# Fitting a nanobody to an ArsR-type helical surface

The most distinctive residue of this site is a phenylalanine that projects from a helix into a cluster of nanobody side chains. It belongs to the target, a bacterial HTH arsR-type domain-containing protein.

Target sequence: MNKEMATKVFESLASGIRLDVWRLLVKAGLEGRVAGELASELDIAPNTLSFHLKAMLNTGLLSVEQEGRFLRYRANIPLMLDVIAYLTEECCAGHPEACGVMRAESACSPHVLPAQPCCTKE

Starting nanobody (VHH): QVQLVESGGGLVQAGGSLRLSCAASGFTFSDYEMAWFRRAPGKEREFVAAIFPSGITGFYTDSVKGRFTISRDHAKNTVSLQMNSLRPEDTAVYYCATYGRDTSDEYWGQGTRVTVSA

Backbone model:
Amino acid sequence: MNKEMATKVFESLASGIRLDVWRLLVKAGLEGRVAGELASELDIAPNTLSFHLKAMLNTGLLSVEQEGRFLRYRANIPLMLDVIAYLTEECCAGHPEACGVMRAESACSPHVLPAQPCCTKE
Amino acid sequence: QVQLVESGGGLVQAGGSLRLSCAASGFTFSDYEMAWFRRAPGKEREFVAAIFPSGITGFYTDSVKGRFTISRDHAKNTVSLQMNSLRPEDTAVYYCATYGRDTSDEYWGQGTRVTVSA
């Protein structure tokens, strides 16, 4: 993860529609959703959704799998965790225990963002 | 009122180049993704290219990758499509477009015709 990739991710999420897509696909987990389900749930035109899905695919936020006539989309949760790790690396002037205290007091569940070994890249 | 006005279309031989331009007004141009679509005779409108507000990267349909380059100029409120190595199958009316960030609103220009002769 670097500044250029992180910037692309933030640009892709700088849309209310794309944030809604992301959150729906996170809730869907490994099952994901087909494009028609996303369009119906967001109450938006299929062509508008198609544009937004292309933008998110380009940045790697989503993956797509063809299932017969349908395209199934999934959130790239590992990429999002890498962005969070990038933003928080070297936190607290090199005092990682202070980061642990702030996380323990946050709404960020330990089951979603476990301790260092699971969220550490490289 | 949102207005998108395309220009630069015309007739060109296969292998040639054209540069399309789209002048935008009636909205804060620097906040919006901009896109090009095209419609060949008797076919549905298809996505060609788009560019994020930062202007750093564009993304393209597979058939134009490596030949077309999208760019934007925030000072002039314009988005451009440089089309190189043109082929007869690139013949279409090209449309400049943008989408609402929090709505499903769509805004389209009138289009500019590109004809690529063999």
């Amino acid at each position: 993860m670097n500044k250029e990739m992180a910037t692309k991710v933030f640009e892709s999420l700088a849309s209310g529609i794309r944030l809604d897509v992301w959150r729906l696909l996170v809730k869907a987990g490994l099952e994901g959703r087909v494009a028609g389900e996303l369009a119906s749930e967001l109450d938006i035109a299929p062509n508008t959704l198609s544009f937004h899905l292309k933008a998110m695919l380009n940045t790697g936020l989503l993956s797509v799998e063809q299932e017969g006539r349908f395209l199934r989309y999934r959130a790239n949760i590992p990429l999002m965790l890498d962005v969070i790790a990038y933003l928080t690396e070297e936190c607290c002037a090199g005092h990682p225990e202070a980061c642990g205290v702030m996380r323990a007091e946050s709404a960020c569940s330990p089951h979603v963002l476990p301790a260092q070994p699971c969220c550490t890249k490289e | 009122q949102v207005q998108l006005v395309e220009s630069g279309g015309g007739l060109v031989q296969a292998g040639g180049s054209l540069r399309l331009s789209c002048a935008a007004s009636g909205f804060t141009f620097s906040d919006y993704e901009m896109a090009w679509f095209r419609r060949a005779p008797g076919k549905e409108r298809e996505f060609v290219a788009a560019i994020f507000p930062s202007g750093i990267t564009g993304f393209y349909t597979d058939s134009v990758k490596g030949r077309f380059t999208i760019s934007r100029d925030h000072a002039k409120n314009t988005v451009s499509l440089q089309m190189n190595s043109l082929r007869p199958e690139d013949t279409a009316v090209y449309y400049c477009a943008t989408y609402g960030r929090d709505t499903s609103d769509e805004y389209w220009g009138q289009g500019t015709r590109v004809t690529v002769s063999a």

All structures and shifts in binding here are computed, and none has been checked by measurement. Numbering is sequential along each chain, with no antibody scheme. Every change is in the binder, and each mutant is built on and compared with the running best.

## CDR2 and the target helices

The first mutant is Pro53Asn + Phe59Ser. In CDR2, Pro53 grazes target Glu11, while Phe59 rests against target Lys54, Ala55 and Asn58. Checked in silico, the pair looks like a downgrade. No reliable pose emerges, so the loss of Phe59's packing or of proline's rigidity is only a possible cause.

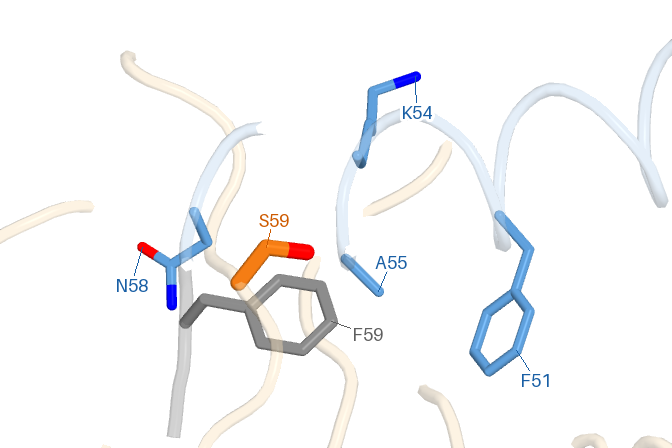
Phe59Ser beside target Phe51, Lys54, Ala55 and Asn58, with the old side chain gray, the new one orange and target residues blue. In every panel, a dashed line is a polar contact in that particular model; a bond that most other predictions lack is treated as absent in the text.

## CDR3 and the surface around target Gly16

Asp102Gln + Ser104Thr alters CDR3, where Asp102 hydrogen-bonds to the backbone of target Gly16 and Ser104 touches target Ile44. The model expects binding to hold, and the start remains the running best. Gln102 only brushes Gly16 and Thr104 keeps the Ile44 contact, suggesting that the hydrogen bond is dispensable.

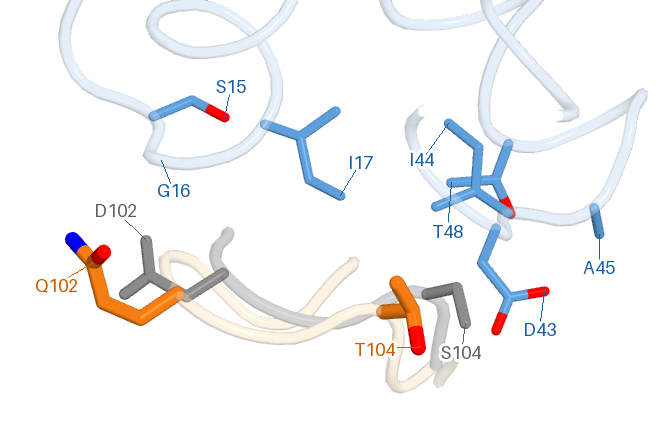
Asp102Gln + Ser104Thr near target Gly16, Ile17 and Ile44.

Arg101Tyr + Asp102Tyr replaces the same aspartate and its neighbor, which hydrogen-bonds along target Ala14 to Ile17, largely through its own backbone. The predicted consequence for complex formation is a loss. With no trustworthy pose, the contacts cannot say why.

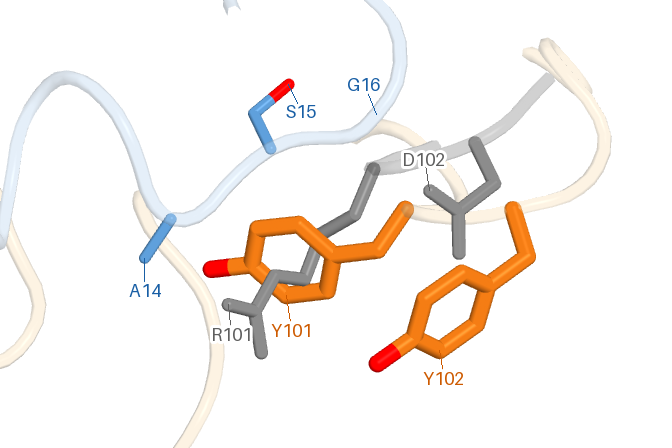
Arg101Tyr + Asp102Tyr beside target Ala14, Ser15 and Gly16.

Next is Glu33Asp + Thr103Tyr. Glu33, in CDR1, forms a salt bridge with target Arg18 and touches target Phe51, the projecting phenylalanine, while Thr103 just reaches target Ile17. This form is predicted to grip more tightly and becomes the running best.

Asp33 keeps both contacts. Tyr103 lies against target Ile17, Asp20 and Ile44 and hydrogen-bonds to Asp20, although binder residues 102 and 104 let go and Tyr99 leaves target Thr48. A ring tipped with a hydroxyl suits a greasy patch with an acid at its edge, but either change could carry the gain.

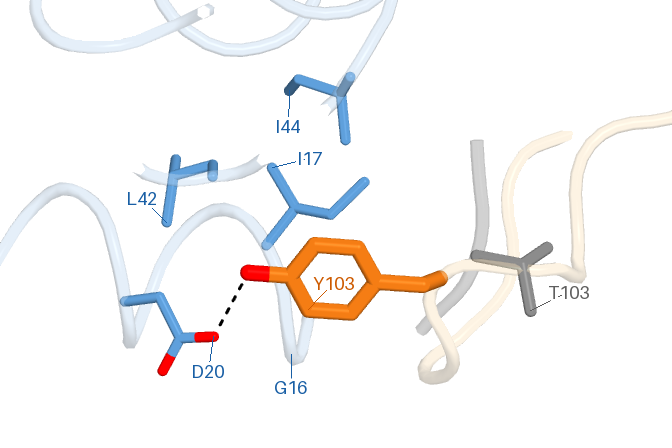
Thr103Tyr among target Ile17, Asp20, Leu42 and Ile44.

Tyr103Thr + Ser104Asp takes that ring off the patch and replaces a serine that now has no steady partner. In silico it looks like a wash, and it is not kept. Thr103 hardly reaches Ile17, but Asp104 meets Ile44, binder Thr57 and Arg101 gain hydrogen bonds to target Glu11, and Tyr99 returns to Thr48. These contacts may make up for the ring.

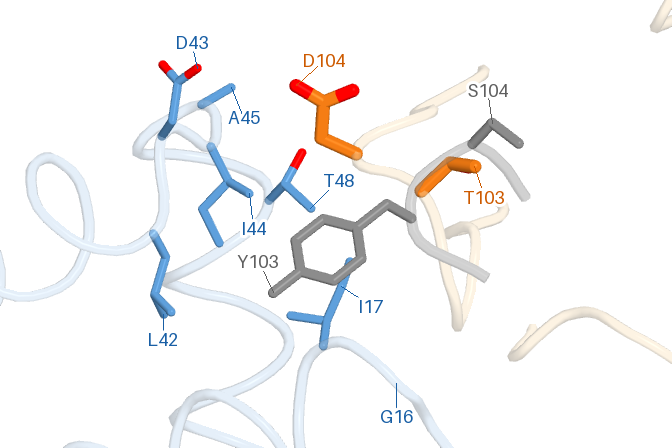
Tyr103Thr + Ser104Asp near target Ile17, Ile44 and Thr48.

## Target Phe51 and the neighboring patches

Ala50Met + Phe52Ile changes CDR2, where Ala50 sits against target Phe51 and Phe52 spans target Glu11, Ser12, Ala55 and Thr59. The model expects binding to fall sharply. It offers no dependable pose. Methionine may crowd Phe51, or isoleucine may fail to span both helices as the ring does.

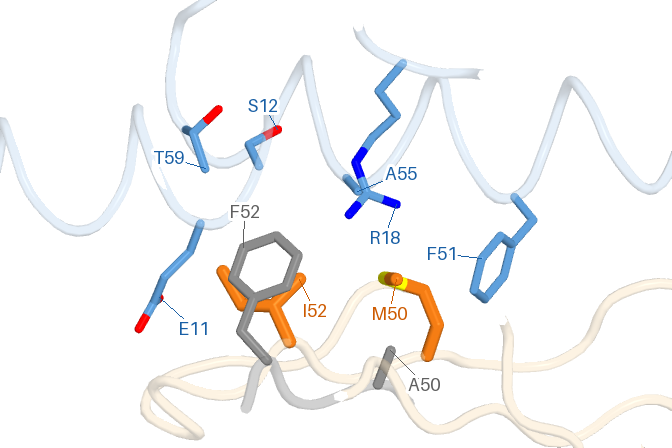
Ala50Met + Phe52Ile with target Glu11, Ser12, Phe51 and Ala55.

Phe59Ile replaces a ring that now touches target Phe51 as well as Lys54, Ala55 and Asn58. The computed effect on complex formation is negligible, and Phe59 stays. Ile59 keeps all but Phe51, and among other adjustments binder Asp62 gains a salt bridge to Lys54. An aliphatic side chain apparently serves here too.

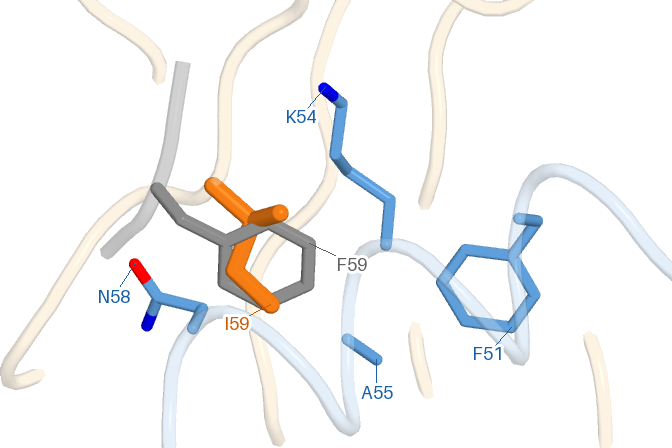
Phe59Ile against target Phe51, Lys54, Ala55 and Asn58.

Tyr103Val changes only the residue covering target Ile17, Asp20 and Ile44. The valine form is predicted to grip less tightly. It still touches both isoleucines but loses Asp20, hydrogen bond included. Unlike in the threonine mutant, no new contacts appear elsewhere, which may explain the difference.

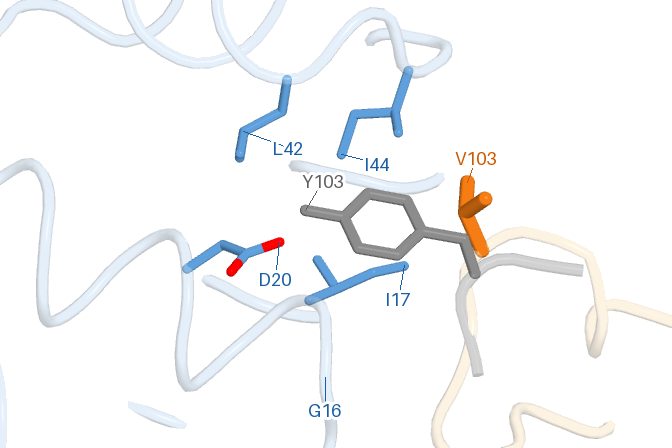
Tyr103Val facing target Ile17, Asp20 and Ile44.

Phe59Tyr + Tyr99Lys changes two rings that flank target Phe51, with Tyr99 of CDR3 also touching target His52. According to the prediction, the binder becomes far worse at holding the target. Tyr59 loses Phe51, while Lys99 keeps it, gives up His52 and hydrogen-bonds to target Thr48. That bond seems a poor trade for aromatic packing, though the blame cannot be divided.

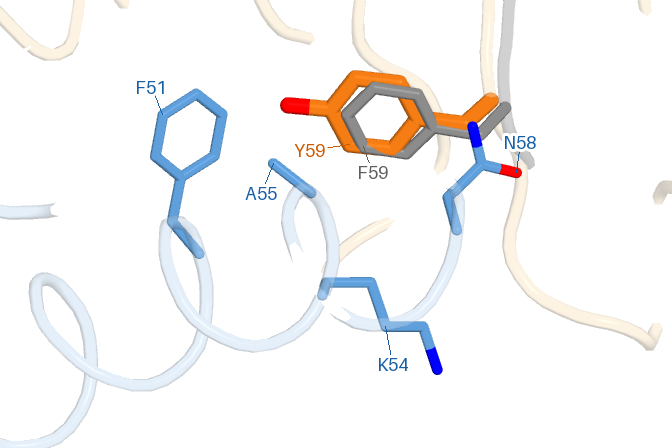
Phe59Tyr next to target Phe51, Lys54, Ala55 and Asn58.

## CDR3 between target His52 and Ser15

Tyr99Ile + Gly100Asn replaces the ring on target Phe51 and His52, along with a glycine that skims target Ser15. Checked computationally, it looks like a step down. Ile99 holds only Phe51, and Asn100 makes glancing contact with target Ile17 and His52. Reduced packing or a strained loop could be responsible.

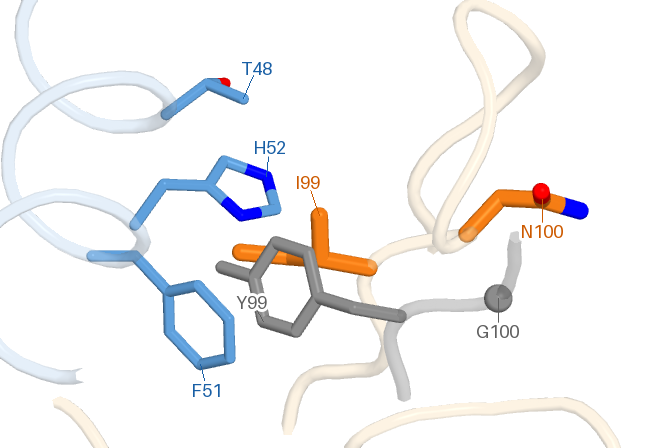
Tyr99Ile + Gly100Asn near target Thr48, Phe51 and His52.

Arg101Leu changes a residue whose steady contact is now a backbone-to-backbone hydrogen bond with target Gly16. The model expects binding to fall. Leu101 keeps that bond, so the contacts do not explain the result.

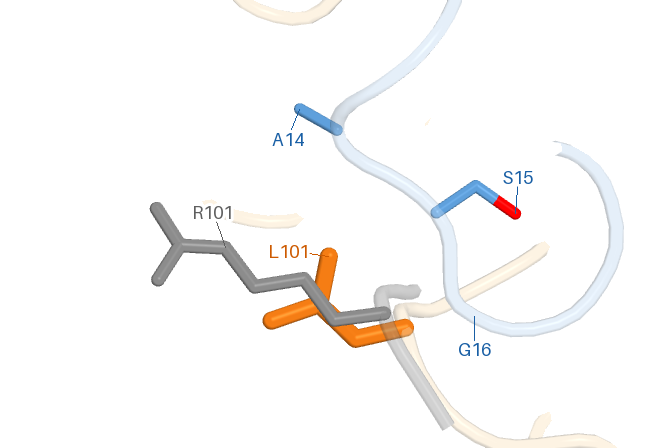
Arg101Leu alongside target Ala14, Ser15 and Gly16.

Tyr99Ile alone removes the ring from target Phe51 and His52 while leaving Gly100 in place. For complex formation, the computed result is a loss. Ile99 again touches Phe51 but misses His52, suggesting that a broad, flat side chain covers this pair better than a branched one.

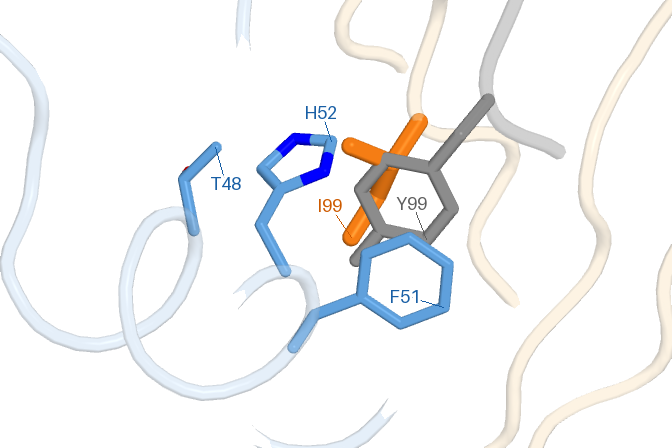
Tyr99Ile beside target Thr48, Phe51 and His52.

## The rim of the interface

Asp102Tyr changes a position with no lasting target contact in the running best. This form is predicted to grip more tightly and is carried forward. Tyr102 has no steady partner either, leaving the gain unexplained by contacts. The result does cast suspicion on Arg101Tyr in the earlier pair, although the background differed.

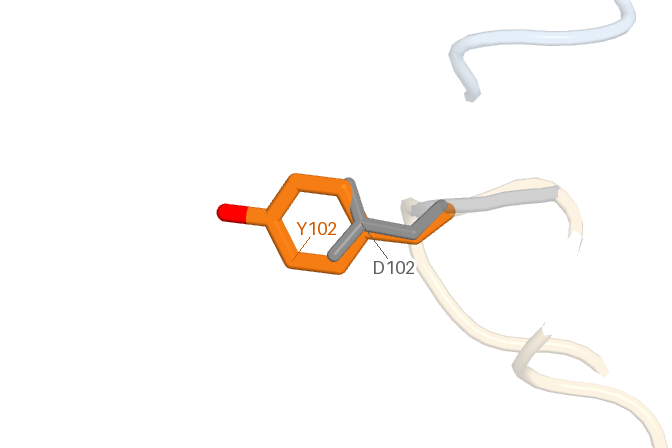
Asp102Tyr, with no target residue close enough to draw.

Ile56Leu + Gly58Ser changes two CDR2 residues that also lack steady contacts. According to the prediction, the binder becomes better at holding the target, making this the running best. Leu56 brushes target Lys8, and Ser58 brushes target Asn58. Binder Phe52 trades target Thr59 for Arg18, and binder Ala35 leaves target Phe51. The loop may be seated better, but neither change can be credited alone.

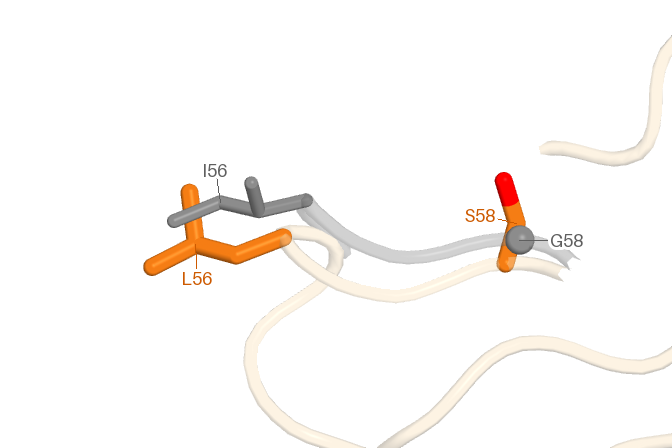
Ile56Leu + Gly58Ser, with no target residue within drawing range.

## The aromatic contacts and their neighbors

Gly100Ser adds a small side chain where CDR3 skims target Ser15. The model expects binding to drop steeply. Ser100 still only skims Ser15, but despite some new contacts elsewhere, binder Pro53, Tyr99 and Tyr103 lose target Glu11, His52 and Ile17, respectively. Glycine probably permits a loop shape that positions both tyrosines, which would also fit the mutant containing Asn100.

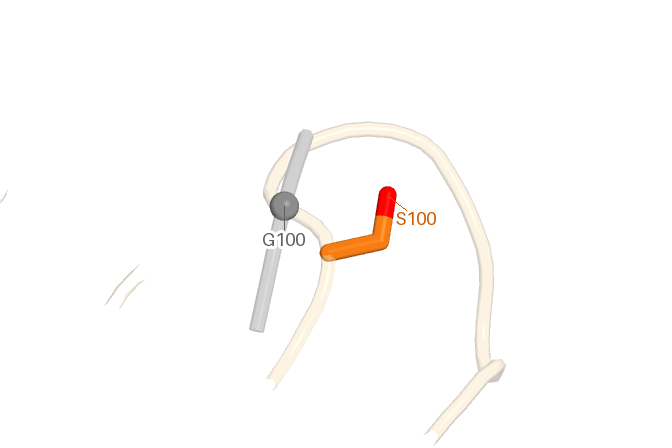
Gly100Ser, with no target residue near enough to show.

Tyr99Val + Tyr103Val replaces both the ring on target Phe51 and His52 and the ring on target Ile17, Asp20 and Ile44. In silico, this looks like a major downgrade. Val99 keeps both partners, while Val103 only grazes Ile17 and Asp20. Valine presumably buries less surface even where contacts survive, and it has no hydroxyl for Asp20.

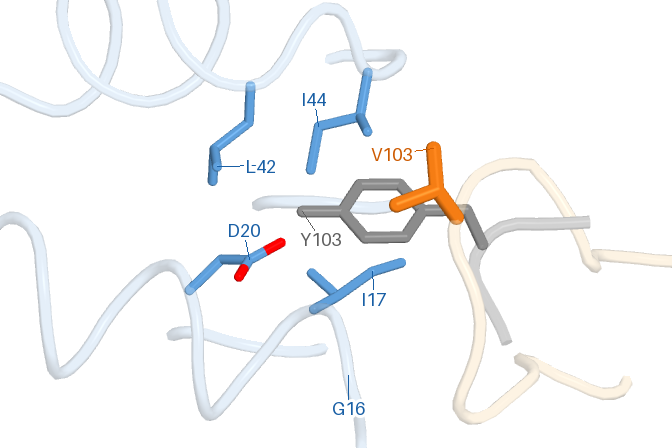
Tyr103Val near target Ile17, Asp20 and Ile44.

Ser104Asp puts a charge at a position with no steady target contact. The predicted effect on complex formation is about nil, so Ser104 stays. Asp104 touches target Ile17, but a carboxylate probably gains little from a hydrocarbon neighbor.

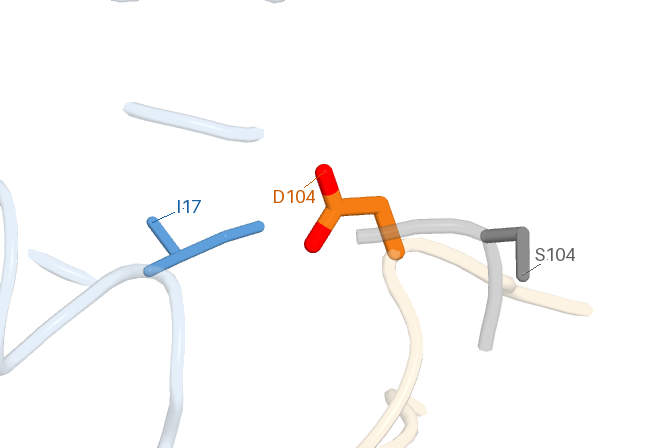
Ser104Asp beside target Ile17.

Tyr99Gly + Tyr103Thr removes the side chain on target Phe51 and His52 and shortens the one bonded to target Asp20. This form is predicted to grip far less tightly. Gly99 has no steady contact, Thr103 scarcely meets target Ile17, the pose shifts, and binder Phe59 leaves target Lys54. Together, the tyrosines seem to help fix the binder's orientation.

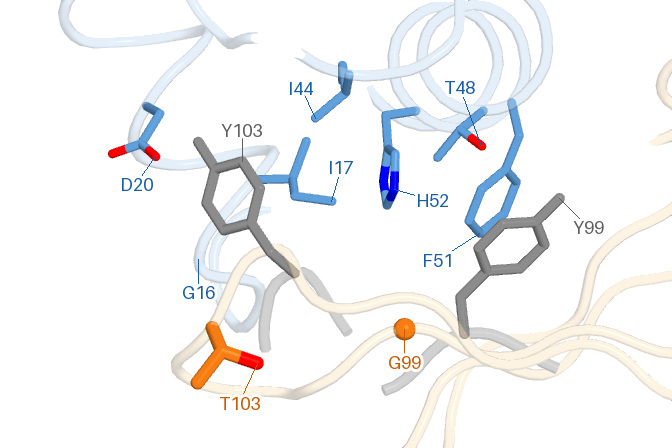
Tyr99Gly + Tyr103Thr with target Ile17, Asp20, Phe51 and His52.

Phe59His + Tyr103Trp substitutes other aromatics for the ring between target Phe51 and Asn58 and the ring on target Ile17, Asp20 and Ile44. The prediction makes this binder much worse at holding the target. His59 loses Phe51, and Trp103 merely brushes Ile17, with no bond to Asp20. Histidine may be too polar or tryptophan too bulky, so aromatic character alone appears insufficient.

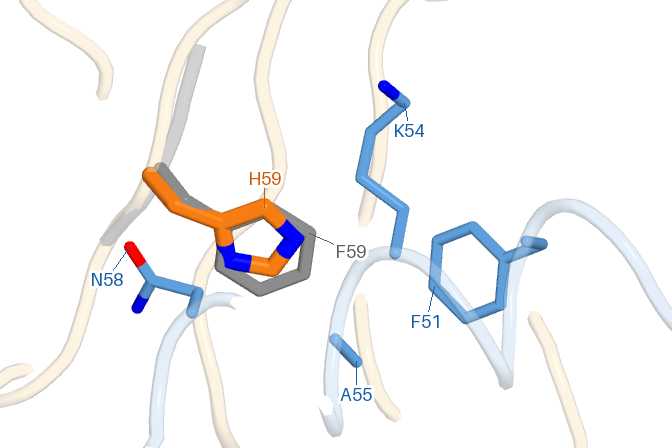
Phe59His against target Phe51, Lys54, Ala55 and Asn58.

## The interface as a whole

The best design of the series carries Glu33Asp + Ile56Leu + Gly58Ser + Asp102Tyr + Thr103Tyr. Its predicted binding is far better than the start's, and its interface is modelled with confidence.

Final sequence: QVQLVESGGGLVQAGGSLRLSCAASGFTFSDYDMAWFRRAPGKEREFVAAIFPSGLTSFYTDSVKGRFTISRDHAKNTVSLQMNSLRPEDTAVYYCATYGRYYSDEYWGQGTRVTVSA

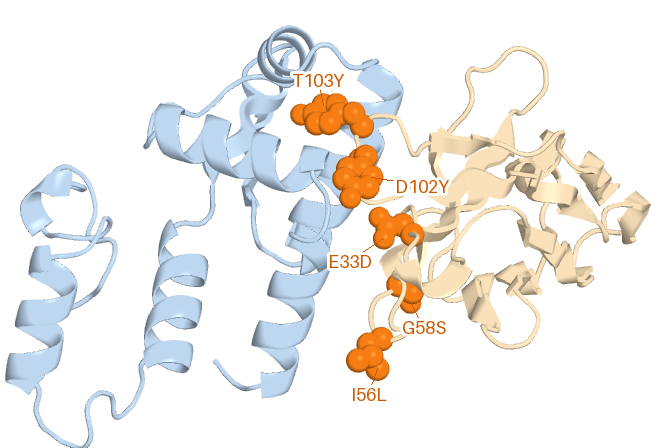
The final complex, with the target pale blue, the binder pale orange and side chains that differ from the start as orange spheres.

The predictions favor a binder that surrounds target Phe51 with framework Phe37 and Phe47, a small Ala50, Phe59 and Tyr99, while Phe52 bridges the target helices. Position 99 does best as tyrosine, reaching target His52 as well. Position 59 accepts nonpolar phenylalanine or isoleucine. At 103, tyrosine covers target Ile17 and Ile44 and bonds to Asp20, though threonine paired with Asp104 ranks similarly.

Around that core, the favored design has polar links from binder Asp33 to target Arg18, Ser54 to Glu11, Glu106 to Thr48, and the Arg101 backbone to Gly16. At the rim, the predictions prefer Tyr102 and the Leu56 and Ser58 pair, despite little direct contact.

They disfavor a side chain at 100, leucine in place of Arg101, isoleucine at 99, valine at 103, and shrinking Tyr99 and Tyr103 together. Polar residues at 59 and Ala50Met + Phe52Ile also look worth avoiding, although that evidence comes only from paired changes.